The target is a Toprim domain-containing protein from a Candidatus Bathyarchaeota archaeon, and the sequence used here may be just one domain of it. Its site is a mostly helical surface where leucines and isoleucines lie among charged residues, many of them glutamates.

Target sequence: MNGYESRLEEILRLLEKLKERMADGALVIVEGRKDVESLRKLGAVGKILPAKSSGKSLLDALREIERQEVKEAILLMDFDRRGREWTMRLARHLEAMKIRPNLTFWRQLLGLARRDVKDIESLAGYIETLSEKIGKNILNGKQ

Starting minibinder, 66 residues: NSFRKFLTVDPGMALLKVIKKSKKKSPEEQKKIVKEAQDILNKVKDGDKMSNEEAEKELEEIAKKI

The two are predicted to dock like this:
């Protein structure tokens, strides 16, 4: 399996697992509304909350999360320093609210795509790009 | 693009299955198989020609034939 195929497979399997957690009732927390739109385009069904939309404070985000009455929250903030800071702050408060913070998907996506993807908004386009490169390599005689 | 749809997880996994199974074929047959799969992907990206669900079904049918 070439590097593009392996990368695409790992990302798609990770997204399959994400969709399974959402079907089990997990809330996905992202940074903004464009991240929500991107996850919906990728086929995500279930609860997604943009934590930083419309000037929302951390406290506003926590109140909205509490209203969802979930036991698990999957954190998918941006892959930069500010997104990490928000992730850590949210995770600490979620634990105090007896909601299990799940950072596994954030960490694994960062490891797979950090040079090519800055946020969840960009992930759908990256998947499309990988698919195109795989097809072009085979059609042009490379593997 | 507001009018284009992106490949979702399910048809993406079906595409990978097609690609993996096509490696068992001659280079010429592999190119034909991959071209057929690429045409399906282009219809999904066009947004109004094929849904992700339809694309998954067609890709899975291709994979079964290999």
């Amino acid at each position: 399996m070439n590097g593009y195929e392996s990368r695409l497979e790992e990302i798609l399997r990770l997204l399959e697992k994400l969709k399974e957690r959402m079907a089990d009732g997990a809330l996905v927390i992202v940074e903004g509304r464009k991240d929500v739109e991107s996850l919906r385009k990728l086929g995500a069904v279930g609860k997604i909350l943009p934590a930083k939309s419309s000037g929302k404070s951390l406290l506003d985000a926590l109140r909205e999360i509490e209203r969802q009455e979930v036991k698990e929250a999957i954190l998918l903030m941006d892959f930069d320093r500010r997104g990490r800071e928000w992730t850590m702050r949210l995770a600490r408060h979620l634990e105090a609210m007896k909601i299990r913070p799940n950072l596994t998907f954030w960490r694994q996506l960062l490891g797979l795509a950090r040079r090519d993807v800055k946020d969840i908004e960009s992930l759908a386009g990256y998947i499309e790009t990988l698919s195109e490169k795989i097809g072009k390599n085979i059609l042009n005689g490379k593997q | 693009n507001s009018f284009r749809k992106f490949l979702t997880v399910d048809p993406g996994m079906a595409l990978l299955k097609v690609i993996k199974k096509s490696k068992k074929k001659s280079p010429e047959e592999q190119k034909k198989i991959v071209k057929e799969a690429q045409d399906i992907l282009n219809k999904v990206k066009d947004g109004d020609k094929m849904s992700n669900e339809e694309a998954e079904k067609e890709l899975e049918e291709i994979a079964k034939k290999i």

At the start, the binder's first helix lays Val9, Met13 and Leu16 against the target helix bearing Leu8, Leu12 and Leu15. Its second helix meets target Ile138 and Leu139, and its N-terminal loop reaches target Lys41 and Leu42. All structures and binding effects described here come from calculation rather than experiment.

## Round 1: position 34

V34A makes predicted binding weaker than that of the starting design. Val34, in the binder's second helix, rests against target Ile138 and Leu139, whereas the alanine variant cannot be placed reliably on the target. Alanine is probably too small to cover this hydrophobic pair, and valine stays.

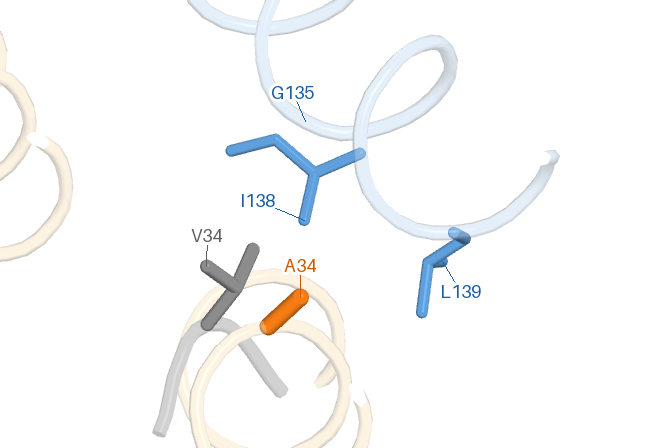
V34A beside target Gly135, Ile138 and Leu139, with the old side chain in gray, the new one in orange and target residues in blue. Dashes in these pictures mark polar contacts in a single prediction; only those that persist from model to model count as bonds in the text.

## Round 2: position 1

With N1S, predicted binding is essentially unchanged. Neither asparagine nor serine at the binder's N-terminus makes a lasting contact with the target, so there is presumably little to gain or lose. The mutation is not kept.

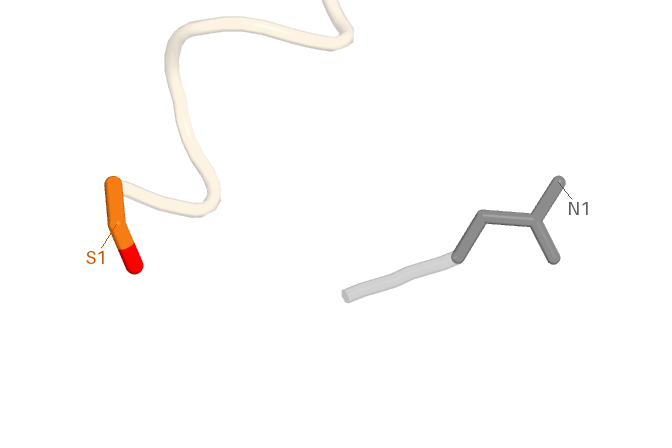
N1S, with the old binder laid onto the new pose and no target residue near enough to draw.

## Round 3: positions 6 and 8

F6T+T8W is predicted to be harmless but brings no gain. In the binder's loop, Phe6 lies against target Lys41, Ala124 and Gly125, while Thr6 only grazes Lys41 and Leu42. Binder Trp8 meets target Leu42 as Thr8 does. The loop may be tolerant, or one mutation may offset the other; neither is kept.

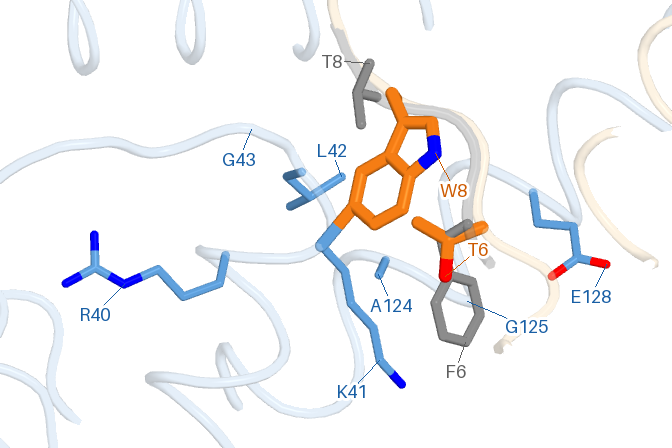
F6T+T8W near target Lys41, Leu42, Ala124 and Gly125.

## Round 4: position 38

Q38T leaves predicted binding about the same. Gln38, in the binder's second helix, only brushes target Ser131 and Gly135, and threonine touches Gly135 and Leu139 just as lightly. One marginal contact replaces another, and the starting design stands.

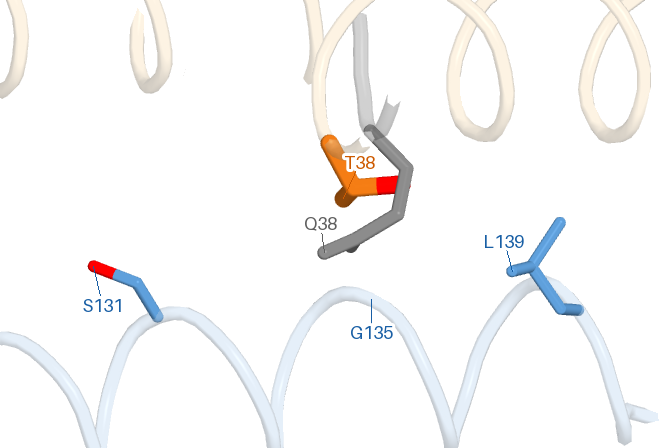
Q38T with target Ser131, Gly135 and Leu139.

## Round 5: position 30

Q30R is neither favored nor disfavored by the calculation. Gln30, in the binder's second helix, leans on target Ile138 and hydrogen-bonds to Gln143. Arginine retains only the Ile138 contact, suggesting that the hydrogen bond contributes little. The mutation is set aside.

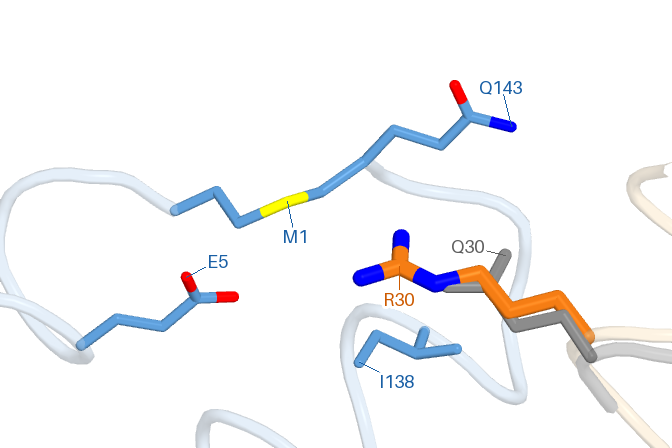
Q30R with target Met1, Glu5, Ile138 and Gln143.

## Round 6: positions 19 and 30

I19T+Q30L is inferior by the score and is dropped. Ile19, in the binder's first helix, covers target Ile134 and Ile138, and binder Gln30 also meets Ile138. The variant has no dependable bound arrangement. A smaller, polar threonine plausibly suits the two isoleucines poorly, but its effect cannot be separated from that of Q30L.

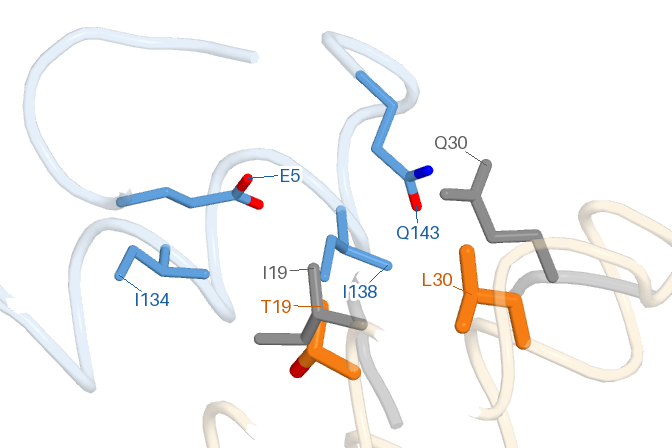
I19T+Q30L with target Glu5, Ile134, Ile138 and Gln143.

## Round 7: positions 6 and 34

Predicted binding is reduced by F6E+V34F, so the starting design remains the best design so far. The variant's position on the target is uncertain. Glutamate puts a charge where the binder's loop had an aromatic contact, and phenylalanine may be too bulky for the space Val34 occupies beside target Ile138 and Leu139. Either or both could be responsible.

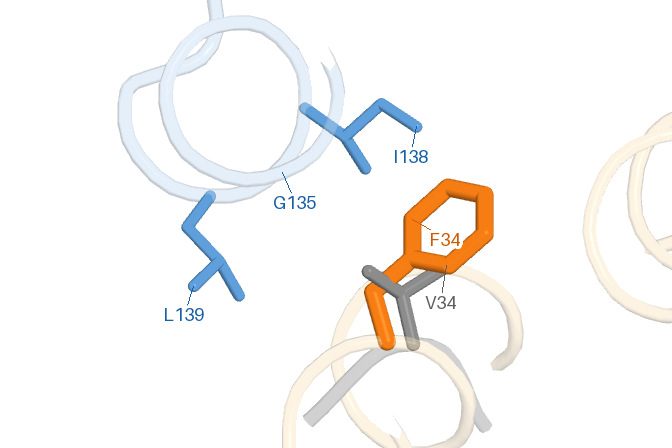
V34F with target Gly135, Ile138 and Leu139.

## Round 8: positions 13 and 38

M13L+Q38Y makes predicted binding much stronger, giving a new best design so far. In the binder's first helix, Leu13 sits against target Leu12 and Arg13 as methionine does, and its less flexible side chain may cost less to immobilize. In the second helix, Tyr38 replaces a glancing contact by lying on target Gly135 and hydrogen-bonding to the backbone of Ser131 and Gly135.

Glycine has no side chain, so a flat ring can approach the helix closely and bring its hydroxyl to the backbone. This is the more visible change, but neither mutation is tested alone, so the credit belongs to the pair.

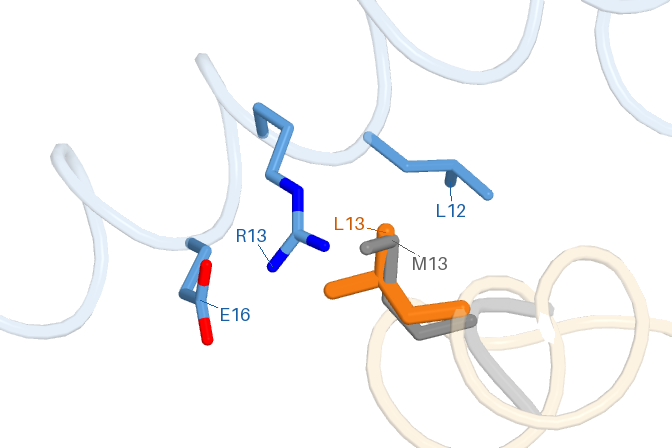
M13L with target Leu12, Arg13 and Glu16.

## Round 9: position 30

Q30H is predicted to be helpful and is carried forward. In the best design so far, binder Gln30 simply rests on target Ile138, and histidine does the same. A ring may offer the isoleucine a better surface, though the contacts themselves do not explain the gain.

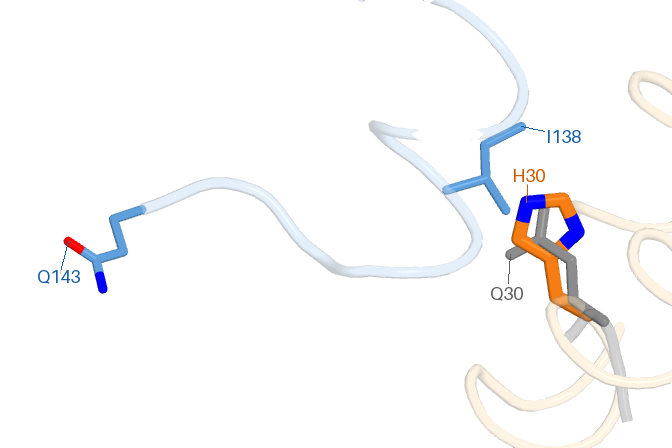
Q30H with target Ile138 and Gln143.

## Round 10: positions 23 and 35

The calculation disfavors K23H+K35R, and the pair is discarded. Lys23, in the binder's first helix, forms a salt bridge with target Glu5, while the shorter, mostly neutral histidine holds no stable contact. In the second helix, Arg35 engages target Leu139 more fully than Lys35 does. The lost salt bridge is the likelier cause, although it is not isolated.

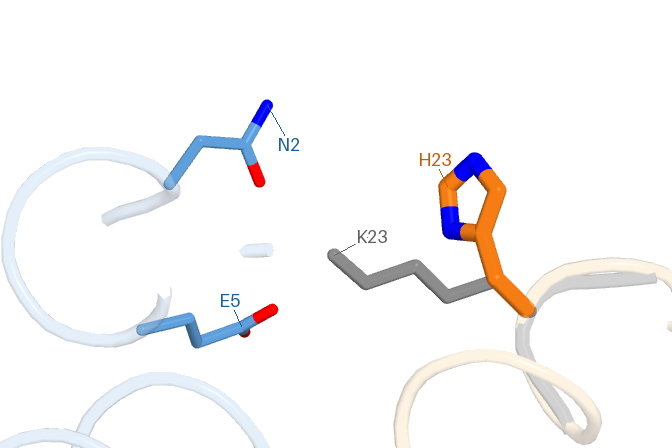
K23H with target Asn2 and Glu5.

## Round 11: positions 13 and 45

With L13Q+K45M, predicted binding is much weaker, and neither mutation is kept. Binder Leu13 lies against target Leu12 and Arg13, and Lys45, in the second helix, pairs with target Glu128. No trustworthy complex emerges for the variant. It makes a hydrophobic contact polar and removes the charge needed for a salt bridge, and both losses may matter.

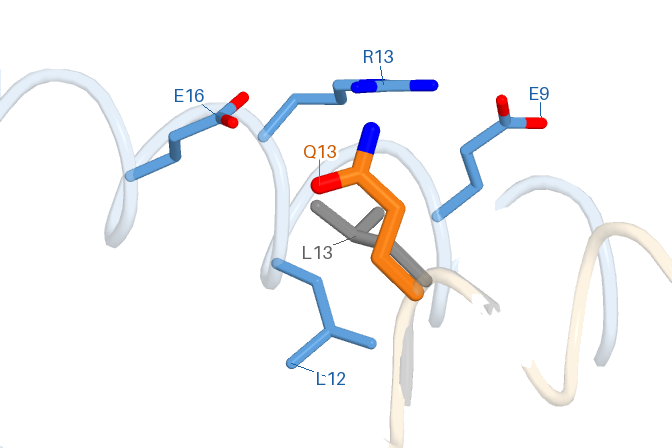
L13Q, with the variant laid onto the earlier design's pose, beside target Glu9, Leu12, Arg13 and Glu16.

## Round 12: position 31

K31R ties with the best design so far by the score. Lys31, in the binder's second helix, skims target Ile138 and Leu139, and arginine settles more fully against both. The added contact brings no evident benefit, so lysine stays.

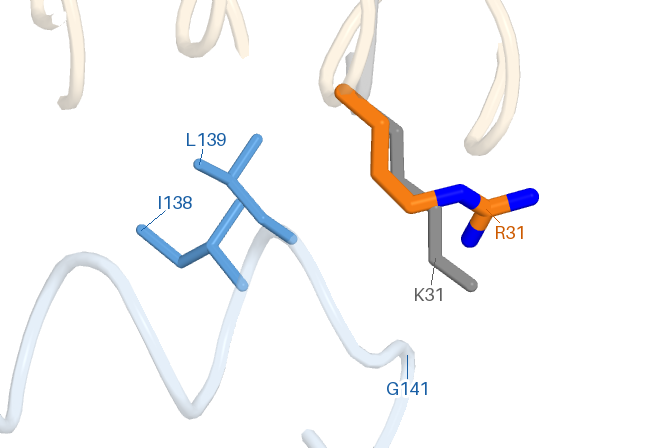
K31R with target Ile138, Leu139 and Gly141.

## Round 13: position 12

G12L improves predicted binding and joins the best design so far. Gly12, in the binder's first helix, scarcely reaches the target's Leu12, whereas the new leucine presses against it. Leucine probably buries more hydrophobic surface, and it also favors a helix more than glycine does.

Contacts shift elsewhere too. Binder Arg4 and Lys45 gain salt bridges with target Glu128 and Glu132, respectively, and binder Val9 gains a hydrogen bond between its backbone and that of target Leu42. Meanwhile, Val9 leaves target Lys19, and binder Leu7 loses its contact with target Ile127 and its backbone hydrogen bond to Glu128. The benefit may therefore be only partly local.

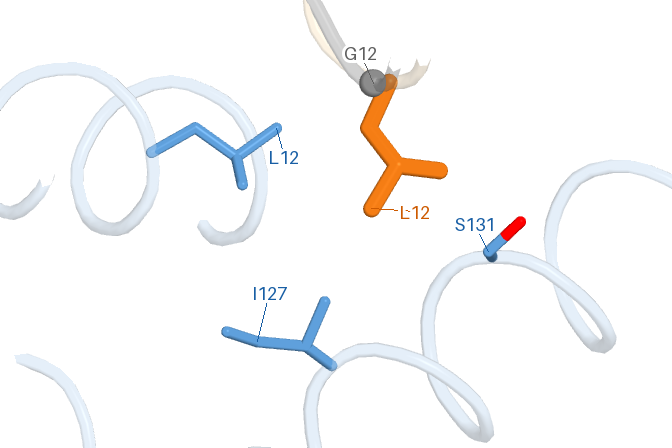
G12L with target Leu12, Ile127 and Ser131.

## Round 14: position 13

L13Y is predicted to be harmful, and leucine is retained. Binder Tyr13 still meets target Leu12, but it trades packing against Arg13 for a hydrogen bond to that residue's backbone and a contact with Glu16. The larger ring presumably fits less well than leucine despite the new bond.

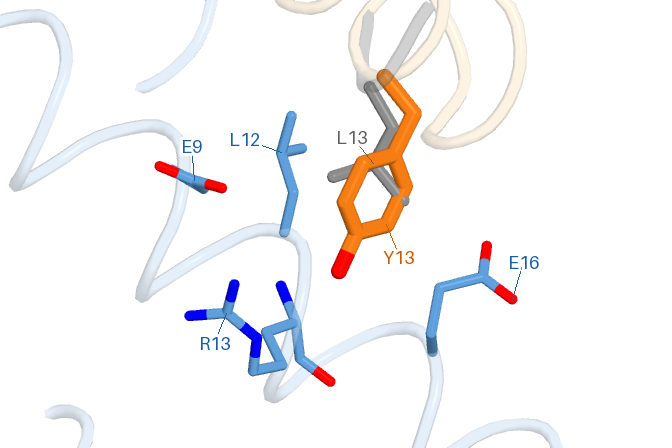
L13Y with target Glu9, Leu12, Arg13 and Glu16.

## Round 15: position 23

Predicted binding is about the same with K23R, which is not adopted. Both binder side chains form the salt bridge with target Glu5, suggesting that either long, positive residue serves.

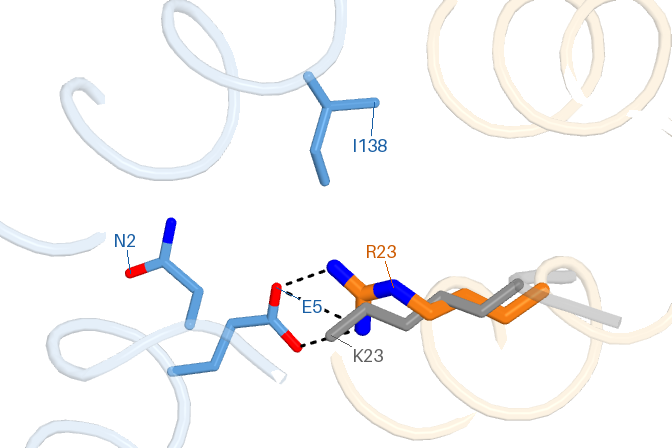
K23R with target Asn2, Glu5 and Ile138.

## Round 16: position 31

K31I is predicted to be harmless, with no advantage, and is left out. Binder Lys31 lightly touches target Ile138, Leu139 and Gly141, and isoleucine only grazes the first two. The similar results for lysine, arginine and isoleucine suggest a tolerant position at the rim.

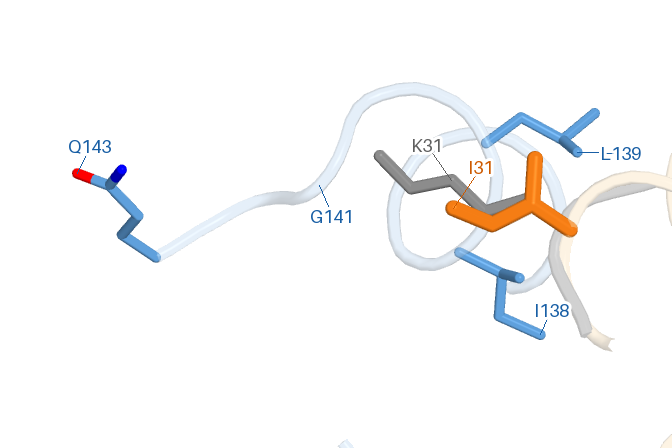
K31I with target Ile138, Leu139, Gly141 and Gln143.

## The final design

The best design overall carries G12L+M13L+Q30H+Q38Y. It is far superior to the start by the score, and its interface is predicted with confidence.

Final sequence: NSFRKFLTVDPLLALLKVIKKSKKKSPEEHKKIVKEAYDILNKVKDGDKMSNEEAEKELEEIAKKI

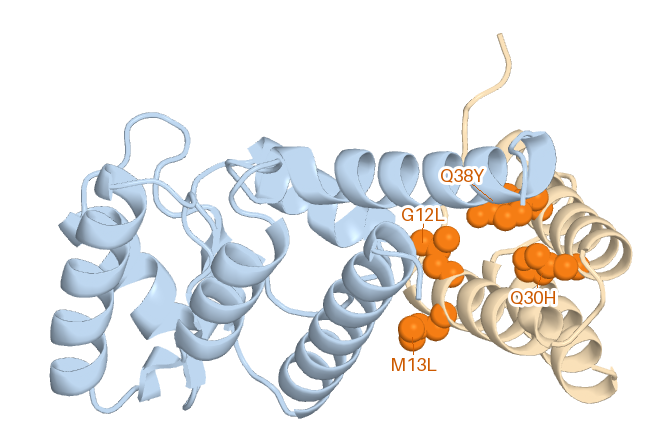
The final complex, with the target in pale blue, the binder in pale orange and side chains that differ from the start as orange spheres.

The predictions favor an aliphatic face on the binder's first helix, with Val9, Leu12, Leu13 and Leu16 covering target Leu8, Leu12 and Leu15. They also favor binder Ile19, His30 and Val34 around target Ile138 and Leu139. Binder Tyr38, favored together with Leu13, supplies a ring and hydrogen bonds at target Gly135.

Around this core, the modelled interface matches positive side chains to glutamates: binder Lys20 to target Glu9, lysine or arginine at 23 to Glu5, and binder Arg4 and Lys45 to the Glu128 and Glu132 patch. Binder positions 1 and 31 appear tolerant.

The clearest things to avoid are alanine at binder position 34 and tyrosine at 13. On the weaker evidence of paired mutations, the predictions also disfavor polar residues at 13 and 19, a bulky ring at 34, glutamate at 6, and loss of the positive charge at 23 or 45.